Target, archease from Thermoprotei: MKVKYRFLDHPADAFIEAYGDSLEELLENSALAMFDVMVDVSKVEPKVEREVEAKGFDLENLLYNWLEEWLFYYYSESLVFSRFKVEQIVKRNEEYTVKAKGWGEFFNPEKHEPEVEVKAATYCQMFIGKVNDKWIARFILDI

Starting minibinder: ERRRRAESENDDDDEDERDEWALRYIEQWRRRMRREVREVKRRPNYPRYLKDYVKYHAERMMRIVRKVGPRNPRLRRNFKELMRKLMRMLDELI

Backbone model:
């Protein structure tokens, strides 16, 4: 079974290292890791579908905006997600555009075993790139 | 003096709770915005990141305020002040 992400030590916030065999998979696993900070994602049923379109003028800006799009669903609609599918990544004139779907359900604290709330993605210590044939992202989430 | 009739207020609490959930996003962002801007300003080429950060969050805040503001008396009374404060903050950051 392939490791999707791990939590790194940090004194105050959540620090994540996520992986993928492609940029698409890396983005999917990064979003999953973010929700796994907040809830037990294994308890989140993939019942409700939502779409995002995230843009970035480079990979770090893309990763930031990608995480923020999903976090906005959490705050605006009370949704938590457990499955993601990046359907398309287009790079045009140095700008990335990602179209994706996610599946989850409305947040239920009696079901989802909440842990800590993510307030925002940050650029702090952010890295995203391909290292030795694998895509890696590191990022800190404000809690 | 005639006693006022007790009203059942419990059935409407769910809508108020959903509106308050969305408004938490605005308040949480307001509390942490200066720290996040400092983080962005430490990046190489930060003016582009800062412009994107400000644009993104302003648009999201406006979407929430438009959705919830008409139904939330506290936000409706303060809508104009909130918008003026956001615009001043954007001008100062850019």
């Amino acid at each position: 079974m392939k490791v999707k992400y791990r939590f790194l030590d940090h004194p105050a916030d959540a620090f994540i290292e996520a992986y993928g065999d492609s940029l698409e998979e890396l983005l999917e696993n990064s979003a999953l890791a973010m929700f796994d900070v907040m809830v037990d994602v294994s308890k989140v049923e993939p019942k409700v579908e939502r779409e995002v379109e995230a843009k970035g003028f480079d990979l770090e800006n893309l990763l930031y905006n990608w995480l923020e799009e999903w976090l906005f669903y959490y705050y605006s609609e009370s949704l938590v997600f457990s499955r993601f599918k990046v359907e398309q990544i287009v790079k045009r004139n140095e700008e990335y555009t990602v179209k994706a779907k996610g599946w989850g359900e409305f947040f239920n604290p009696e079901k989802h075993e909440p842990e800590v709330e993510v307030k925002a993605a940050t650029y702090c210590q952010m890295f995203i790139g391909k290292v030795n044939d694998k895509w890696i992202a590191r990022f800190i989430l404000d809690i | 003096e005639r006693r006022r009739r007790a009203e059942s207020e419990n059935d409407d609490d769910d809508e108020d709770e959903r509106d308050e959930w969305a408004l938490r996003y605005i308040e949480q962002w307001r509390r942490r915005m200066r720290r996040e801007v400092r983080e962005v300003k430490r990046r190489p080429n930060y003016p582009r990141y800062l412009k994107d950060y400000v644009k993104y969050h302003a648009e999201r805040m406006m979407r929430i305020v438009r959705k919830v503001g008409p139904r939330n008396p506290r936000l409706r009374r303060n809508f104009k002040e909130l918008m003026r404060k956001l615009m001043r903050m954007l001008d100062e950051l850019i």

The binder laid two helices across the target's aromatic F57, F72, Y75 and Y123, among acidic residues including E69, E117 and D142. All structures and effects on binding were computed, not measured. Each round edited the parent sequence, the best design so far.

Round 1 combined E39Q, Y49W and Y56G. E39 had touched target C124; Y49 lay against target F57 and Y123, hydrogen-bonding to D58; Y56 met target E68 and the E69 backbone. The modelled interaction got much weaker. Q39 kept its contact, but W49 spread out without the hydrogen bond and G56 lost touch, either a plausible cost.

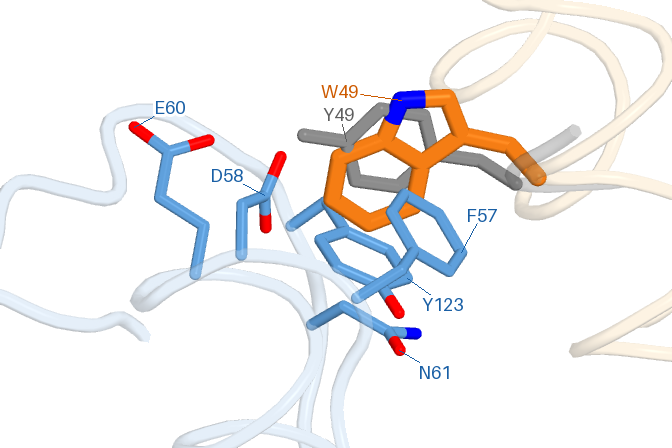
Y49W near target F57, D58 and Y123, with the old side chain gray, the new orange and target residues blue. These views use one predicted model apiece and draw its polar contacts as dashes; the discussion ignores those that don't recur across predictions.

Round 2 made Y25R and R35L, replacing a ring on target F72 and Y75 and a salt bridge to target D142. Predicted binding fell sharply. R25 reached target E68 and the K119 backbone, while L35 held nothing. The new polar contacts apparently could not cover both losses.

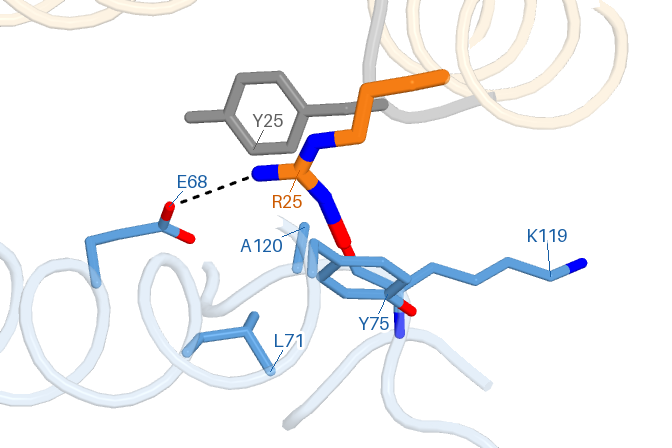
Y25R near target E68, Y75 and K119, with the old binder laid onto the new pose.

In round 3, R35I removed the same bridge, and D52E lengthened a residue that touched target F57 and hydrogen-bonded to N61 and N65. This was predicted to bind far worse. I35 made no steady contact and E52 kept only F57, perhaps too long to meet the asparagines.

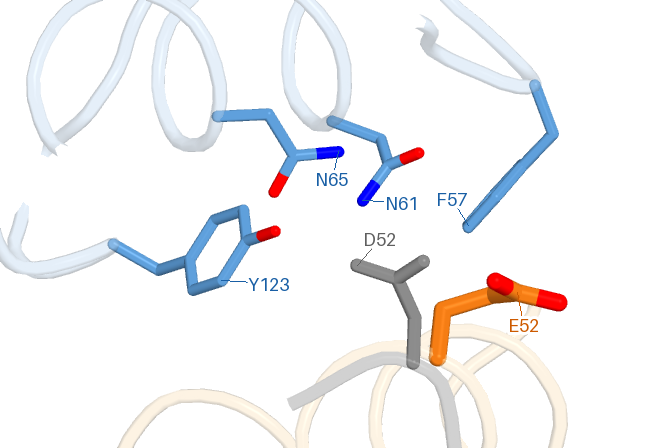
D52E beside target F57, N61 and N65.

Round 4 brought R43M, Y56K and I64M. The loop's R43 had engaged target E60 and Y123, Y56 target E68 and E69, and I64 target F72. The modelled interaction got stronger, and all three edits were carried forward. M43 kept Y123, K56 only grazed the target, and M64 spanned F72, Y75 and S76, while binder K67 gained a salt bridge to target E77. Methionine's reach may have helped, though no edit was isolated.

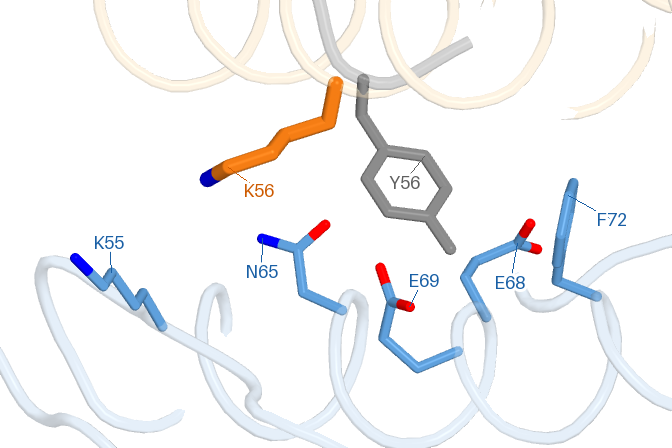
Y56K near target K55, N65, E68 and E69.

Round 5 paired Y25M, at target F72 and Y75, with R48V, at target F57. Expected affinity dropped steeply. V48 still touched F57, but M25 lost F72 and binder M64 lost Y75, suggesting that the ring had supported this cluster.

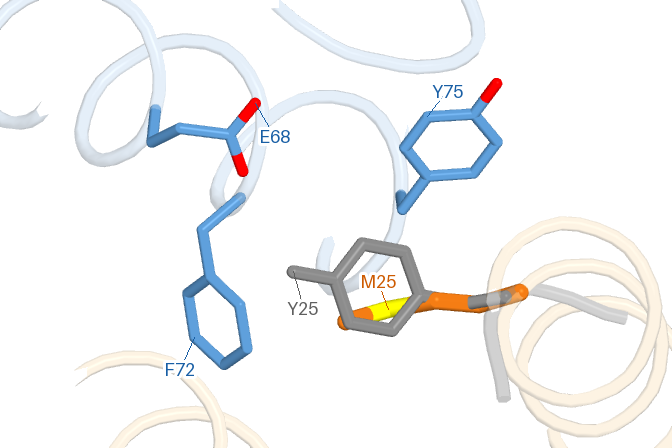
Y25M with target E68, F72 and Y75.

Round 6 tried Y25F, E36D and Y49A, changing both of those tyrosines and an acid close to target D142. The edits were predicted to diminish binding greatly, and the pose shifted. F25 retained both aromatic partners and D36 brushed target Y64, but A49 kept only target F57, making the missing ring a likely contributor.

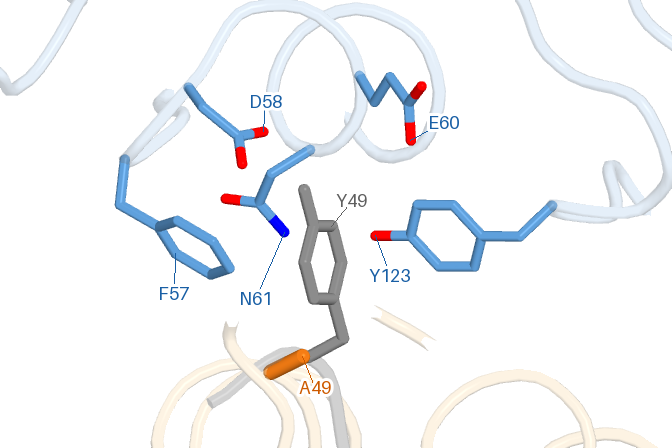
Y49A with target F57, D58 and Y123.

Round 7 introduced R4F, at a loop position without steady target contact, and W21M, where tryptophan rested on target Y74 and Y75. The design was predicted to bind better and became the parent sequence. M21 kept both tyrosines and added target S78, while F4 stayed clear. A flexible side chain may fit this edge better, though R4F could have contributed.

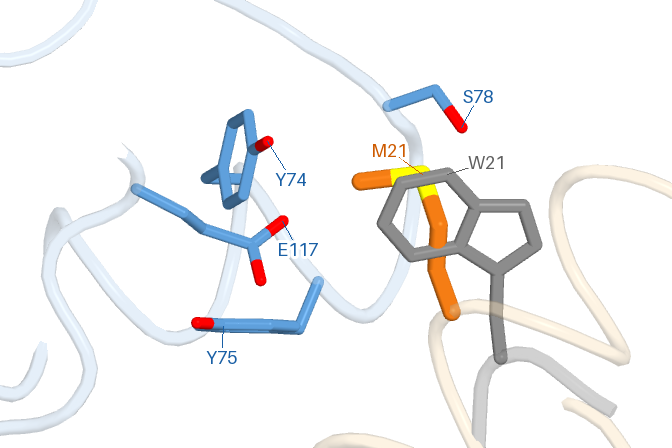
W21M beside target Y74, Y75 and S78.

Round 8 applied Y25L and Y49S to the rings facing target F72 and Y75, and F57 and Y123, respectively. Predicted binding was far worse. The binder could not be placed reliably, as might follow from losing an anchor on each helix.

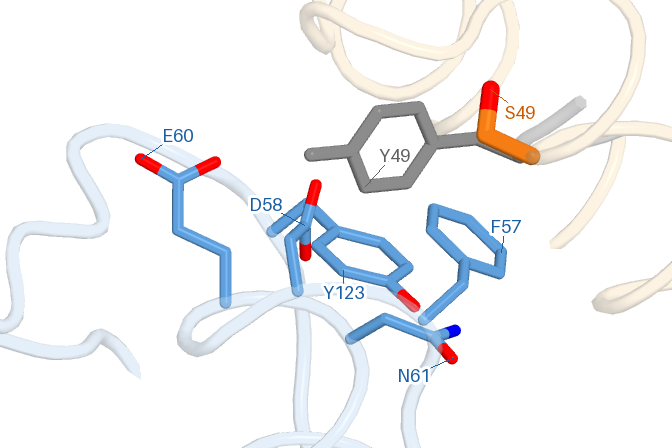
Y49S with target F57, D58 and Y123.

Round 9 joined F4L, off the interface, with R63I, whose arginine had bridged to target E69 and leaned on F72. The modelled interaction weakened. I63 kept only F72, the pose moved, and binder Q28 lost its hydrogen bonds to target Y75 and E117. The missing charge may have mattered.

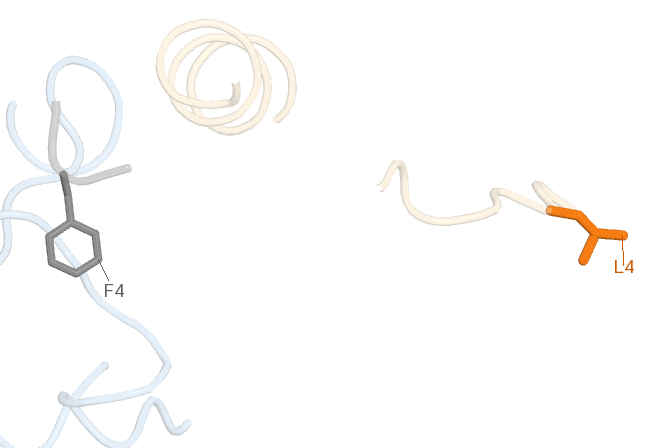
F4L, with the old binder laid onto the new pose and no target residue close enough to draw.

In round 10, R18H and R48F replaced arginines lying against target E77 and F57, respectively. Expected affinity was essentially unchanged, and the parent sequence stayed. Both contacts survived, and H18 added a hydrogen bond to target S78. Neither position seemed to need a positive charge.

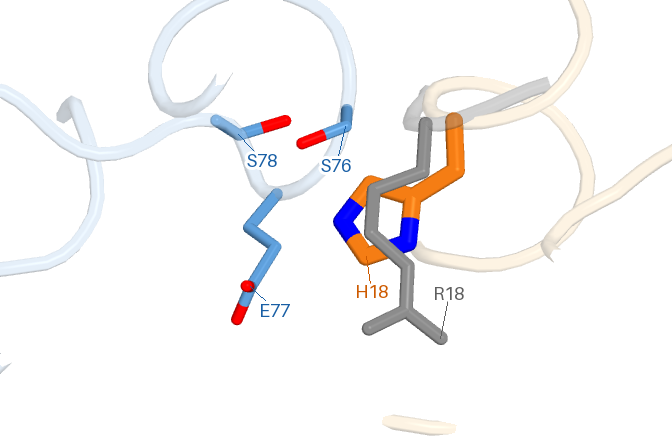
R18H beside target S76, E77 and S78.

Round 11 tested R24Y and R60S. R24 had paired with target E117; R60 had bridged to target E69, hydrogen-bonded to N65 and covered E68 and F72. Binding was predicted to be much poorer. In a shifted pose, Y24 settled on target Y75 and K119, and S60 scarcely reached F72. Losing both salt bridges probably outweighed the new packing.

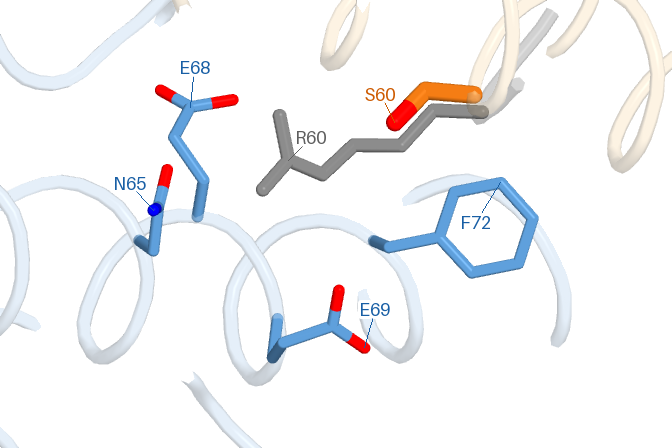
R60S with target N65, E68, E69 and F72.

Round 12 made A22K, where alanine just grazed target Y75, and R24K, at the E117 bridge. The modelled interaction held about level, so neither was kept. K22 touched target S76, and K24 preserved the bridge while meeting Y75, suggesting that either basic residue could serve.

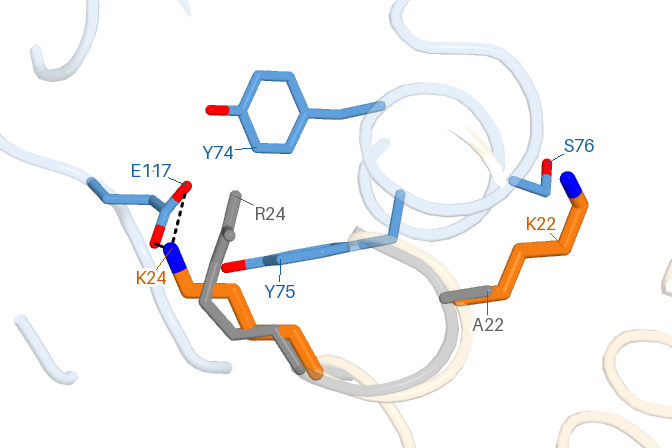
R24K and A22K near target Y75, S76 and E117.

Round 13 combined Y49F and R63Q, removing the hydroxyl bonded to target D58 and the charge paired with target E69. This was expected to reduce affinity markedly. Both new residues still packed against their aromatic neighbours, so the lost polar links seemed the likelier cause.

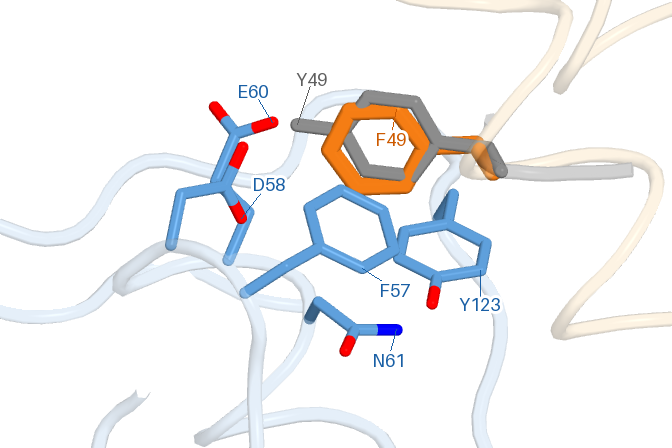
Y49F with target F57, D58 and Y123.

Round 14 took D52E, at target F57, N61 and N65, with R34I and R71D, neither at a steady contact. The design was predicted to bind worse. I34 and D71 stayed uninvolved, while E52 again missed both asparagines, the most direct explanation.

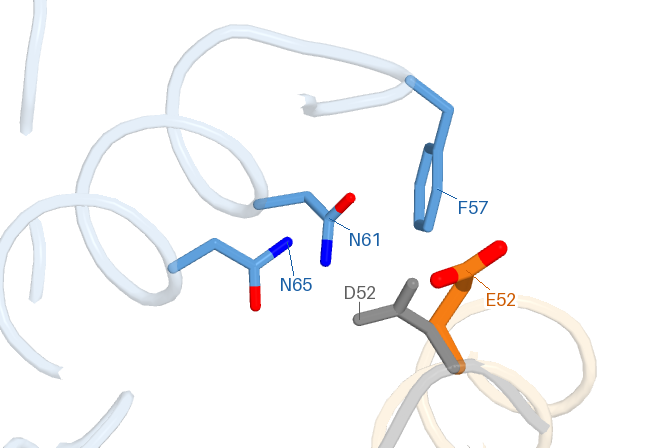
D52E near target F57, N61 and N65.

In round 15 came R32Y and K67E. R32 had touched target K119 and paired with D142; K67 had touched target S76 and paired with E77. Predicted binding declined. Y32 hydrogen-bonded to K119, but both bridges were gone, and E67 probably repelled E77.

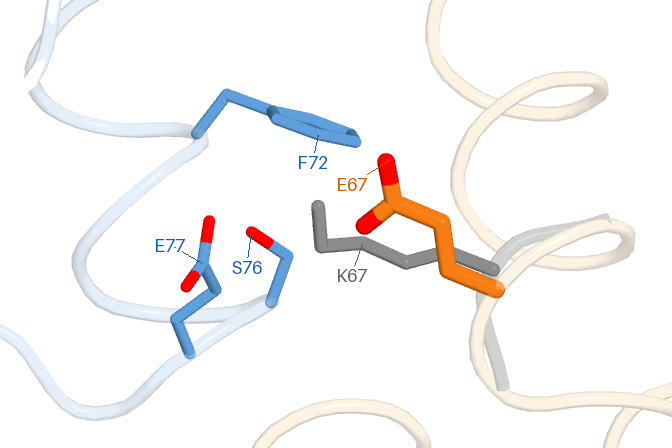
K67E beside target F72, S76 and E77.

Round 16 grouped R35K, at the bridge to target D142, V37T, without steady contact, and D52E, at the target asparagines. The modelled interaction got weaker. T37 stayed clear, K35 did not hold D142, and E52 kept only F57. Conserving charge apparently did not conserve geometry.

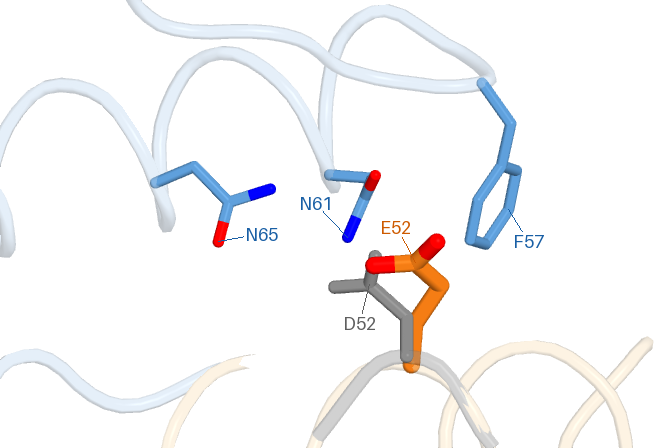
D52E with target F57, N61 and N65.

Round 17 made Y25T and M64N, at residues sharing target F72 and Y75. These were predicted to diminish binding severely. No dependable pose emerged; small polar side chains presumably could not cover that aromatic surface.

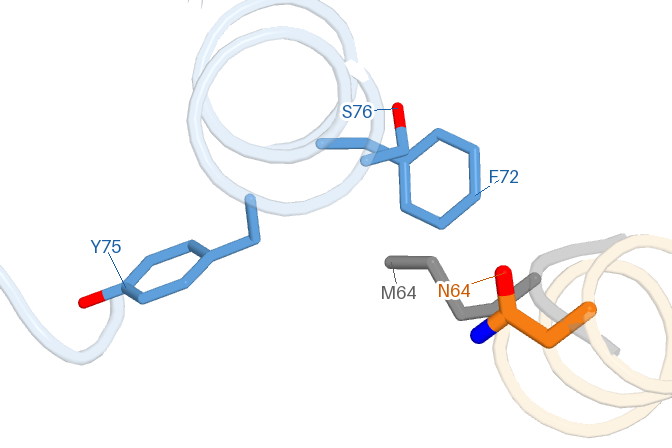
M64N with target F72, Y75 and S76.

The best design came from round 7. It carried R4F, W21M, R43M, Y56K and I64M and was predicted to bind far better than the start, with a confidently modelled interface.

Final sequence: ERRFRAESENDDDDEDERDEMALRYIEQWRRRMRREVREVKRMPNYPRYLKDYVKKHAERMMRMVRKVGPRNPRLRRNFKELMRKLMRMLDELI

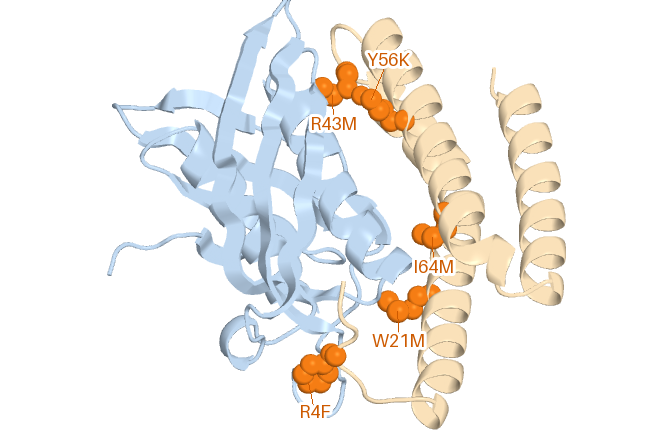
The final complex, target pale blue and binder pale orange, with side chains that differ from the start as orange spheres.

Edits always came in groups, so individual preferences remained inferences. The predictions favored covering two aromatic patches: binder Y25, flanked by M21 and M64, on target F72, Y74 and Y75; and binder Y49 on target F57 and Y123, its hydroxyl reaching D58. Every design replacing either tyrosine had much weaker predicted binding.

Around these, the predictions favored basic binder residues facing target acids: arginine or lysine at 24 for E117, arginines at 32 and 35 for D142, arginines at 60 and 63 for E69, and lysine at 67 for E77. Binder position 52 suited a short aspartate for target N61 and N65, whereas 18, 22 and 48 tolerated some change. The changes to avoid were small or polar replacements on the aromatic patches, glutamate at 52, and removing or reversing those positive charges.